A tyrosine sits on a strand of our target, a DUF2007 domain-containing protein from Bacteroidota. Together with the rest of that strand and a nearby helix, it forms the site for a 126-residue nanobody.

The target reads: MKFELLYSFDNYVSAHIALGRLQHEGIDCYLVDEHSATITPYLSNALGGIKLMVDQTRVEEAIALLAETAGE

The starting binder reads: EVQLVESGGGLVQPGGSLRLSCAASGRITLFVAEAWYRQAPGKGRELVAGIDVLGNTLYADSVKGRFTISRDNAKNTLYLQMNSLRPEDTAVYYCAASHRGYFGGGGYNEDYLDYWGQGTLVTVSS

The two are predicted to dock like this:
């Protein structure tokens, strides 16, 4: 199973809301945190953010689910 | 295969308005991020406005308050409403879109925009 980067977040709250929405619909996805304030506090927020990785076969479906949320 | 086709460009007097459209067609018509860029003669391409799948918008400082980006998901069309146009807005305007990763809240990077239109010319001149 291959994963693609769907979106990068600048905060954990938004990232986990999106993750939970996709997981609720049964889409395989996970977050990659390229910032770790607890381990490496010197890293700037510009280094990547919190990346939402999604099953590459479900990307279009994932985008549609996220777009529905934004339309509310 | 994905096609983005811009329309709505033209000649307008300073202070006038135009609305640009970008129609998406092909296999993918819904994107993580979409943007308008512009390129004036002899200058680099610059971000004008962006909108992402979550509804967040971003504007270049030079167009804030004058331009509005929006999207009609039912028509698979991205819009740029341009009001109070100035001669310095003269450029070829491009729509661009990404089907994958982009940094929300941090701005738009051209390298992440996978699909580009051919451009529509806007000339603001008296």

Every structure and every verdict on binding here comes from computation, with nothing measured. Numbering runs sequentially along each chain, following no antibody scheme, and residues are the binder's unless assigned to the target.

At the outset, CDR1 lies against the target's helix, CDR2 spans the helix and target Tyr7, and CDR3 makes backbone hydrogen bonds with the strand. Each trial alters the best binder so far, which we call the working design.

Trial 1 is p.Val32Tyr/p.Arg100Ser/p.Phe103Tyr. Val32 nestles against target Leu6, Tyr7 and Ile63, Arg100 grazes the strand, and Phe103 rests on target Lys51. With these substitutions, the complex is predicted to form less readily. No reliable placement emerges. Tyrosine may be too large for the valine's space, but the three effects cannot be separated.

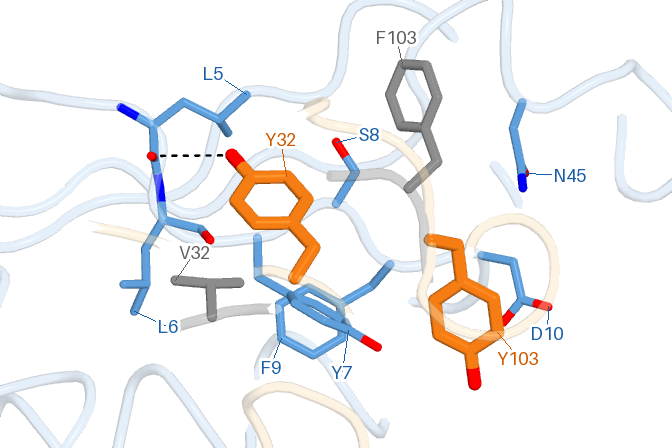
Here are p.Val32Tyr/p.Phe103Tyr and target Leu5 through Asp10, with old side chains gray, new ones orange and target residues blue. These views use one predicted model apiece and draw its polar contacts as dashes; some don't hold up in repeat predictions, and the text doesn't count them.

Trial 2, p.Phe103His, changes only the ring lying on target Lys51. The computed annotation is affinity-neutral, and we keep the starting binder. Histidine settles against target Leu5 and Leu47 instead, apparently an even trade.

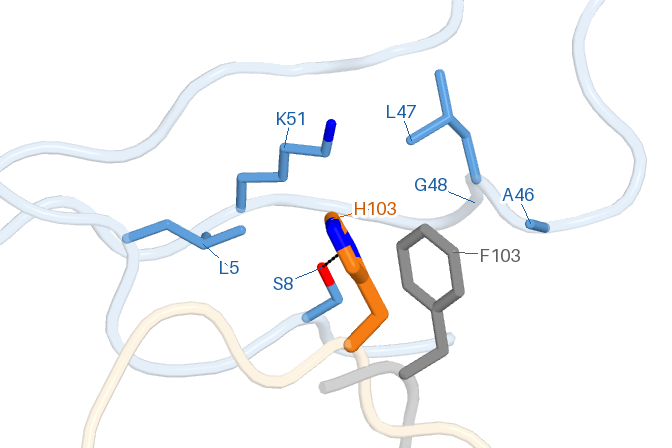
We see p.Phe103His with target Leu5, Leu47 and Lys51.

Trial 3 makes the change p.Leu30Asn in CDR1, where leucine covers target Ala64 and Ala67. The predicted outcome for binding is essentially no change, so leucine stays. Asparagine meets target Ile63, suggesting that the leucine's hydrophobic contacts are replaceable.

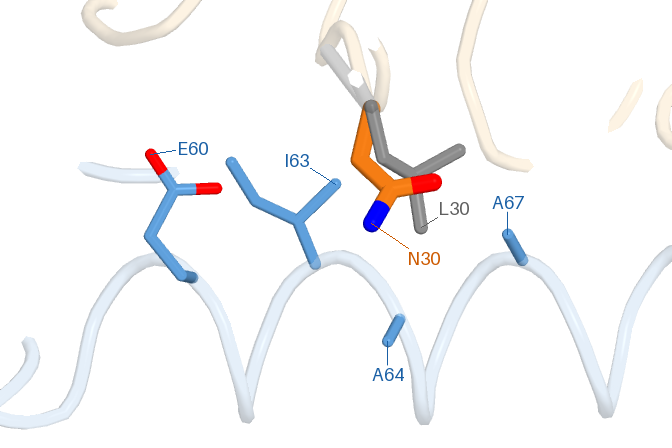
This is p.Leu30Asn beside target Glu60, Ile63, Ala64 and Ala67.

In trial 4 we assess p.Gly101Tyr, at a CDR3 glycine whose backbone bonds to that of target Leu5. Modelled binding is on par with the working design, which stands. The tyrosine lies against target Leu5 and Leu6, and Ile28 reaches target Glu60, perhaps compensating for the lost hydrogen bond.

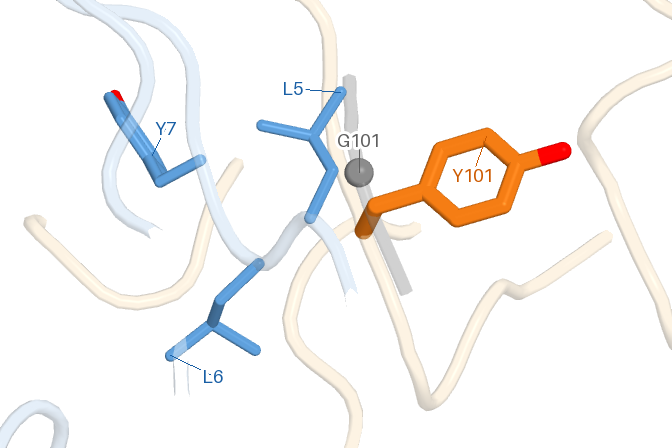
Target Leu5, Leu6 and Tyr7 appear with p.Gly101Tyr.

Trial 5 is p.Asp52Leu/p.Gly55Glu/p.Gly104Gln. Asp52 hydrogen-bonds to target Tyr7, Gly55 brushes target Ala70, and Gly104 pairs its backbone with target Ser8. So altered, the binder is expected to form its complex less readily. It has no dependable pose. Removing a polar partner could be responsible, as could adding side chains where there were none.

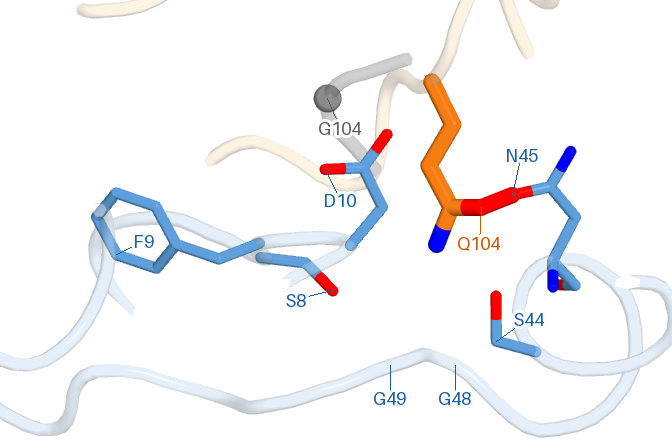
This view shows p.Gly104Gln with target Ser8, Phe9, Asp10 and Asn45.

Trial 6, p.Leu54Asn, replaces a CDR2 leucine lying against target Tyr7 and Leu66. The prediction marks it as affinity-reducing. The binder cannot be placed with confidence, but a small polar amide is plausibly a poor cover for an aromatic ring and an aliphatic side chain.

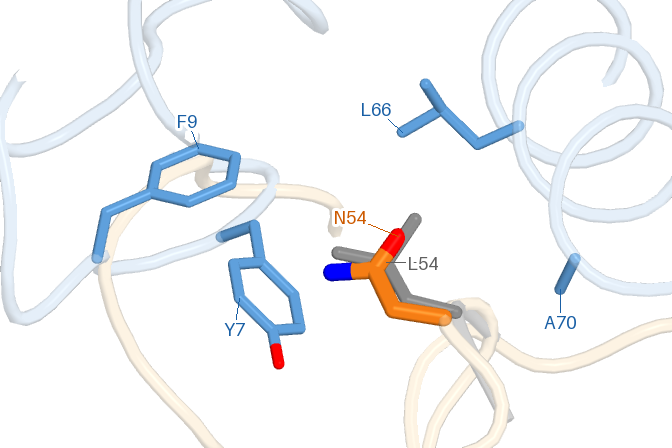
The p.Leu54Asn variant is laid onto the earlier pose, by target Tyr7, Phe9 and Leu66.

Trial 7 brings p.Asp52Asn/p.Tyr102Asn/p.Gly104Gln. Asp52 and Gly104 bond to target Tyr7 and Ser8 respectively, while Tyr102 skims the strand. The computed outcome for binding is a decline, with no trustworthy contacts to inspect. As in trial 5, positions 52 and 104 both change, which casts suspicion on them without isolating either.

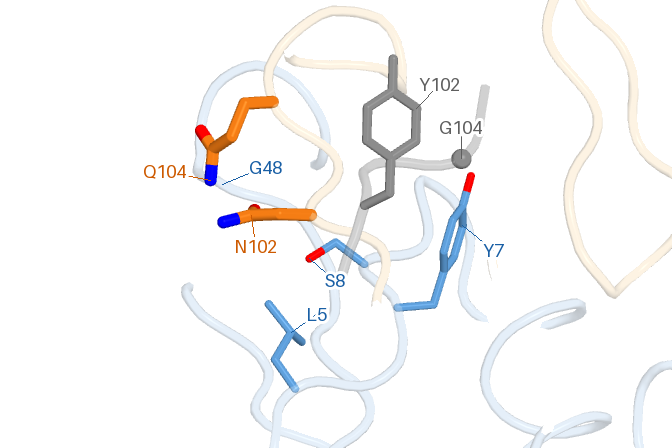
We see p.Tyr102Asn/p.Gly104Gln with target Leu5, Tyr7 and Ser8.

Trial 8 concerns p.Val32Ala/p.Leu54Arg/p.Tyr102Pro. Val32 and Leu54 both touch target Tyr7 and the helix, and Tyr102 only just reaches the strand. Predicted binding is weaker than that of the working design, and the pose is uncertain. Arginine may suit the hydrophobic patch poorly, and proline may constrain CDR3.

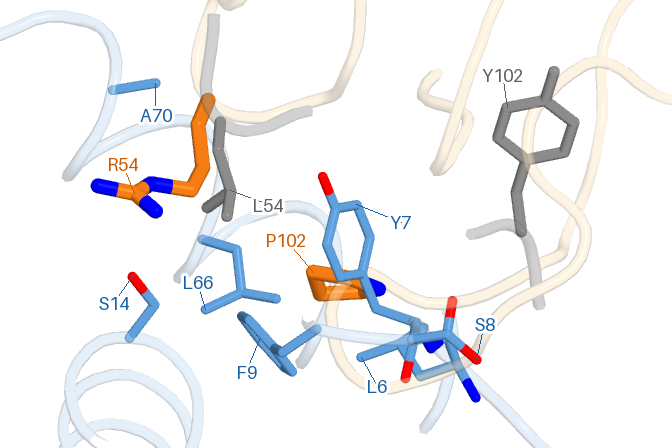
Laid onto the earlier pose, p.Leu54Arg/p.Tyr102Pro appears with target Tyr7, Ser8 and Leu66.

Trial 9 is p.Leu54Phe/p.Phe103His/p.Tyr112Asn. Leu54 covers target Tyr7 and Leu66, Phe103 meets target Lys51, and Tyr112 has no lasting contact. If the binder takes all three, the complex is predicted to form more readily, and this becomes the working design.

The pose shifts. Phe54 keeps the leucine's partners and adds target Phe9. His103 lies against target Tyr7, Phe9 and Asp10, hydrogen-bonding to that aspartate. Both His103 and Gly101 pair backbones with target Ser8, Tyr102 gains target Leu5, and Ile28 gains target Glu60. Asn112 still has no steady partner. Since histidine alone was neutral, its new role seems to depend on the accompanying substitutions.

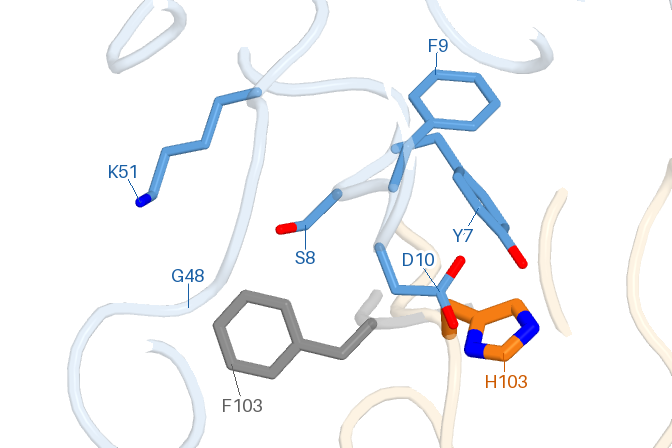
Here p.Phe103His is drawn with target Tyr7, Ser8, Phe9, Asp10 and Lys51.

Trial 10 is p.Val53Ile/p.Tyr102His/p.His103Phe. Val53 touches target Leu66 and Ala67, Tyr102 touches target Leu5 and Ser8, and His103 bonds to target Ser8 and Asp10. The set is computed to be affinity-reducing. Ile53 adds target Ile63, His102 moves to target Tyr7, and Arg100 forms a salt bridge with target Glu4. But Phe103 merely grazes target Ser8, and Gly101 switches its backbone bond from target Ser8 to Leu5. The gains probably fail to repay the disturbed strand pairing.

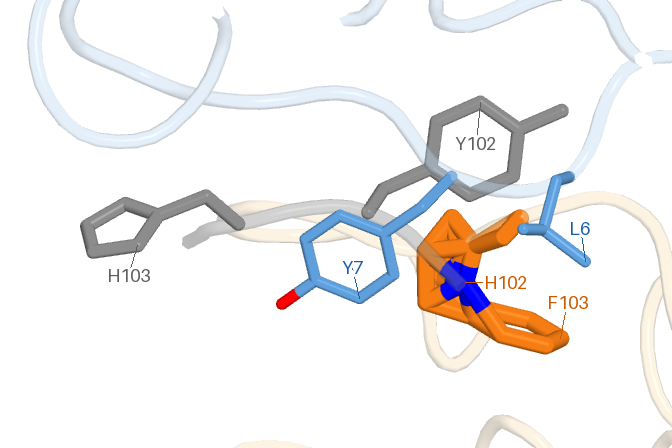
With the old binder laid onto the new pose, p.Tyr102His/p.His103Phe appears by target Leu6 and Tyr7.

Trial 11 introduces p.Leu30Asn/p.Val32Ala/p.Gly106Glu. Leu30 rests on target Ala64, Val32 on target Leu6, Tyr7 and Ile63, and Gly106 has no regular partner. The predicted outcome for binding is a large improvement, and we carry all three forward.

Asn30 lies against target Glu60 and Ile63, hydrogen-bonding to the glutamate through backbone and side chain, and Thr29 adds a backbone bond to it. Ala32 makes only light contact, while Val53 picks up target Tyr7 and Ile63. Glu106 just brushes target Asn45. Asparagine alone was neutral in the starting binder, so perhaps the smaller alanine or the shifted pose now lets it engage the helix.

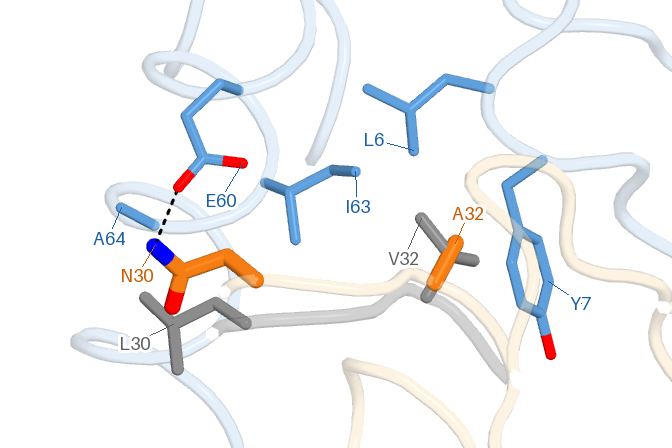
This is p.Leu30Asn/p.Val32Ala with target Leu6, Tyr7, Glu60 and Ile63.

In trial 12 we assess p.Gly101Asn/p.His103Phe/p.Glu106Val. Gly101 pairs with the backbone of target Leu6 and Ser8, His103 bonds to target Ser8 and Asp10, and Glu106 skims target Asn45. Modelled binding is far weaker than that of the working design, with no settled pose. Phenylalanine's ring cannot replace histidine's hydrogen bond, which may be part of the cause.

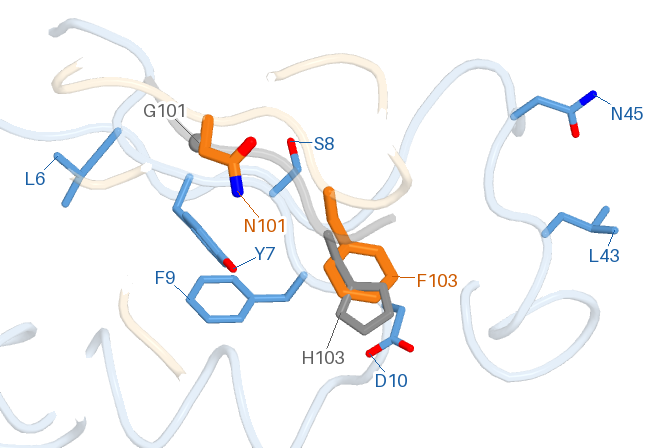
Target Leu6, Ser8, Phe9 and Asp10 accompany p.Gly101Asn/p.His103Phe.

Trial 13 is p.Ile28Leu/p.Phe31His/p.Tyr102Phe. Ile28 and Phe31 lightly touch target Glu60 and Ile63 respectively, and Tyr102 lies on target Leu5 and Ser8. With these changes, the complex is expected to form far less readily. Leu28 gains a backbone bond to target Glu60, but Asn30 loses a hydrogen bond to it. Phe102 exchanges target Leu5 for Ala46, and His103 leaves target Phe9. Modest chemical changes seem to unsettle both loops, though we cannot say which matters most.

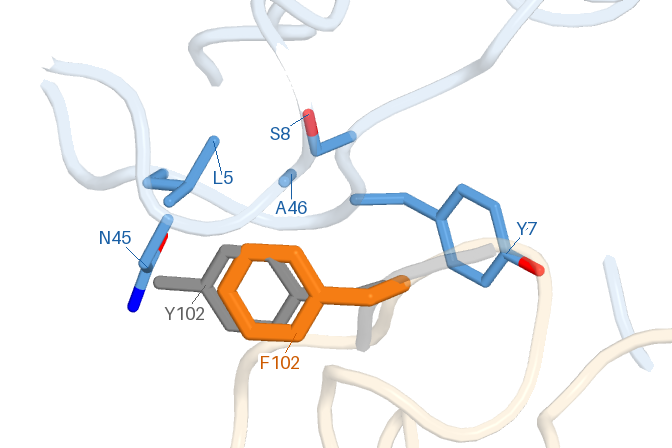
We see p.Tyr102Phe with target Leu5, Ser8 and Ala46.

Trial 14, p.Asp52Leu, replaces the CDR2 aspartate that touches and hydrogen-bonds to target Tyr7. The predicted annotation is strongly affinity-reducing. No convincing pose remains. Leucine is of broadly similar size but its side chain cannot accept a hydrogen bond, so the tyrosine's hydroxyl probably needs a polar partner here.

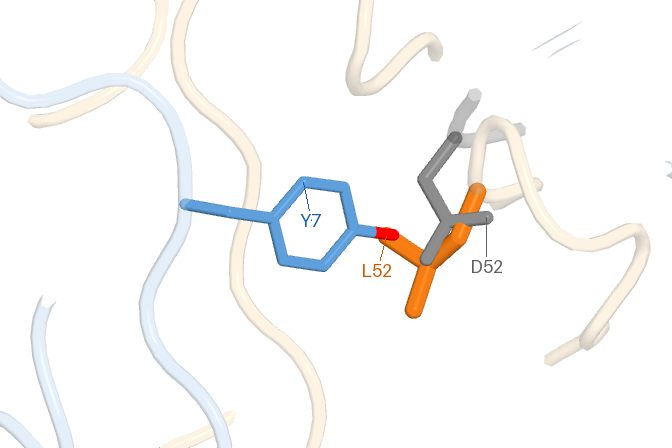
This view pairs p.Asp52Leu with target Tyr7.

Trial 15 makes the change p.Gly101Met, at the glycine paired with target Leu6 and Ser8. The computed result for binding is a decline. Methionine keeps those backbone bonds and touches target Tyr7, but His103 trades its hydrogen bond to target Asp10 for one to target Ser8. Tyrosine was tolerated at 101 before the pose shifted, so any cost of bulk may be specific to the present arrangement.

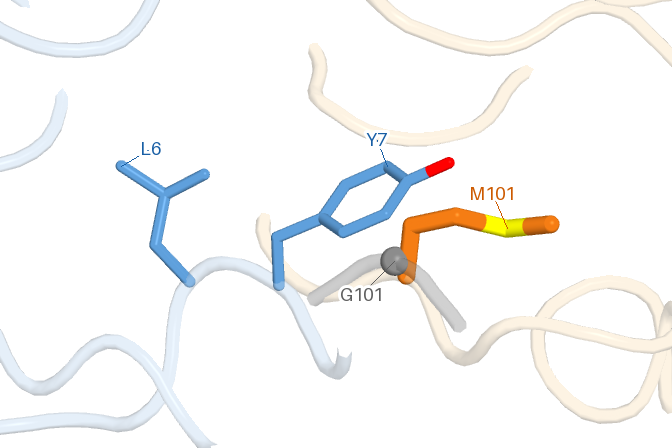
Here is p.Gly101Met beside target Leu6 and Tyr7.

Trial 16 examines p.Gly101Leu/p.Tyr102Gln/p.His103Lys, across the stretch that follows the target from Leu5 to Asp10. Its predicted binding is far weaker than that of the working design, and its placement is unresolved. Lysine could in principle pair with target Asp10, but replacing all three residues probably disrupts the fit along the strand.

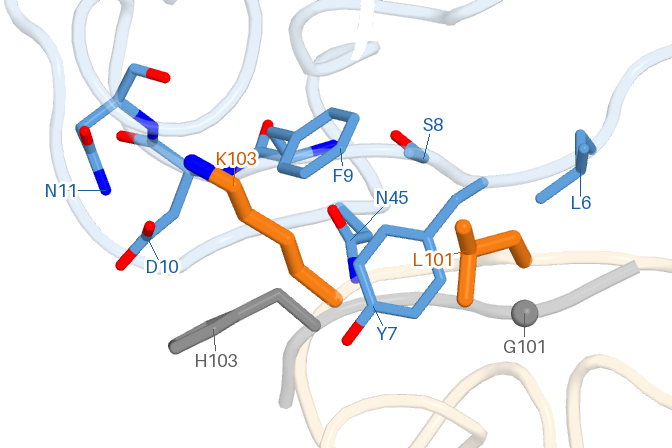
Laid onto the earlier pose, p.Gly101Leu/p.His103Lys is shown with target Leu6, Ser8 and Asp10.

Trial 17 is p.Thr29Arg/p.Phe31Trp/p.His103Phe. Thr29 has a backbone bond to target Glu60, Phe31 grazes target Ile63, and His103 engages target Ser8, Phe9 and Asp10. This binder is predicted to form its complex far less readily, and we have no reliable structure to read. Losing histidine again accompanies a decline, although the bulkier CDR1 residues may contribute.

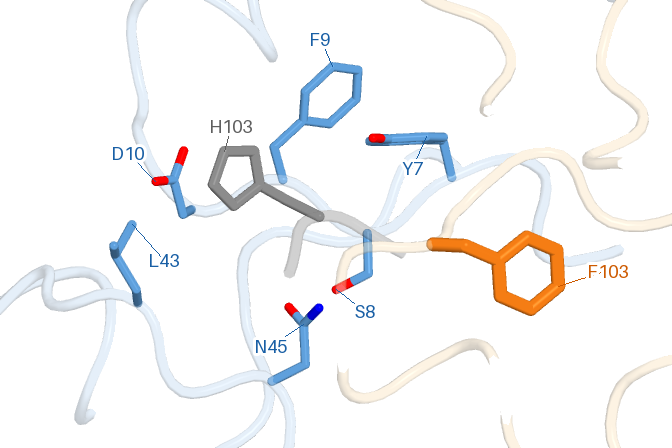
On the earlier design's pose, p.His103Phe appears with target Ser8, Phe9 and Asp10.

Trial 18, p.His99Thr, changes a CDR3 residue resting against target Val59 and Ile63. The computed annotation is affinity-enhancing, and we keep it. Threonine touches the same residues, so the contacts do not explain the gain. Its smaller, branched side chain may simply fit the helix more easily.

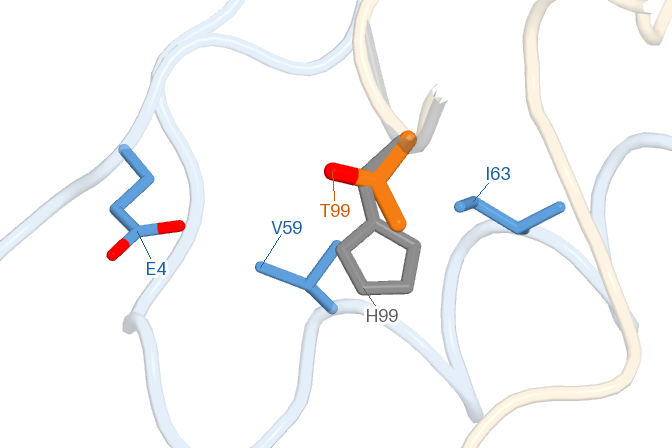
This is p.His99Thr with target Glu4, Val59 and Ile63.

That gives us the best design overall, p.Leu30Asn/p.Val32Ala/p.Leu54Phe/p.His99Thr/p.Phe103His/p.Gly106Glu/p.Tyr112Asn. Its interface is confidently modelled, and its predicted binding is far better than at the start.

Its sequence reads: EVQLVESGGGLVQPGGSLRLSCAASGRITNFAAEAWYRQAPGKGRELVAGIDVFGNTLYADSVKGRFTISRDNAKNTLYLQMNSLRPEDTAVYYCAASTRGYHGGEGYNEDNLDYWGQGTLVTVSS

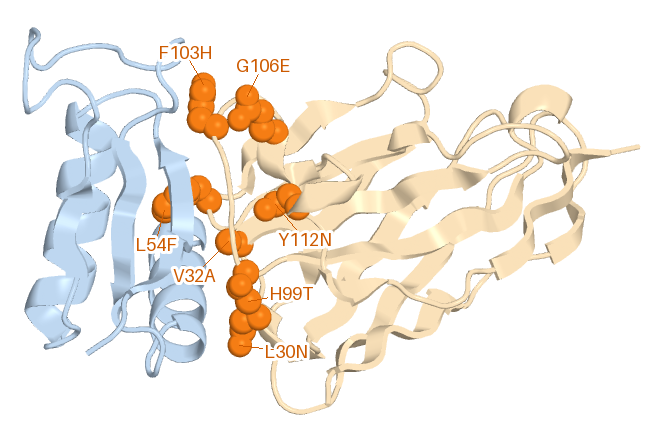
The whole final complex shows the target in pale blue, the binder in pale orange, and side chains that differ from the start as orange spheres.

So what does this target want? Around target Tyr7, the predictions favor a hydrogen-bond acceptor, Asp52, beside hydrophobic cover from Val53 and Phe54, which also reach the helix. Along the strand, they favor backbone pairing through Gly101 and His103, with Tyr102 against target Leu5 and the histidine bonding to target Asp10. On the helix, they favor polar Asn30 at target Glu60, accompanied by small Ala32, and compact Thr99 against target Val59 and Ile63. Several of these preferences emerge only in combination, and the contacts give Glu106 and Asn112 no clear role.

The predictions argue against leucine at 52, a polar residue at 54 and, once the strand pairing has shifted, methionine at 101 or combinations that remove His103. Extra contact is generally a poor bargain here when it costs the hydrogen bonds to target Tyr7, Ser8, Asp10 or Glu60.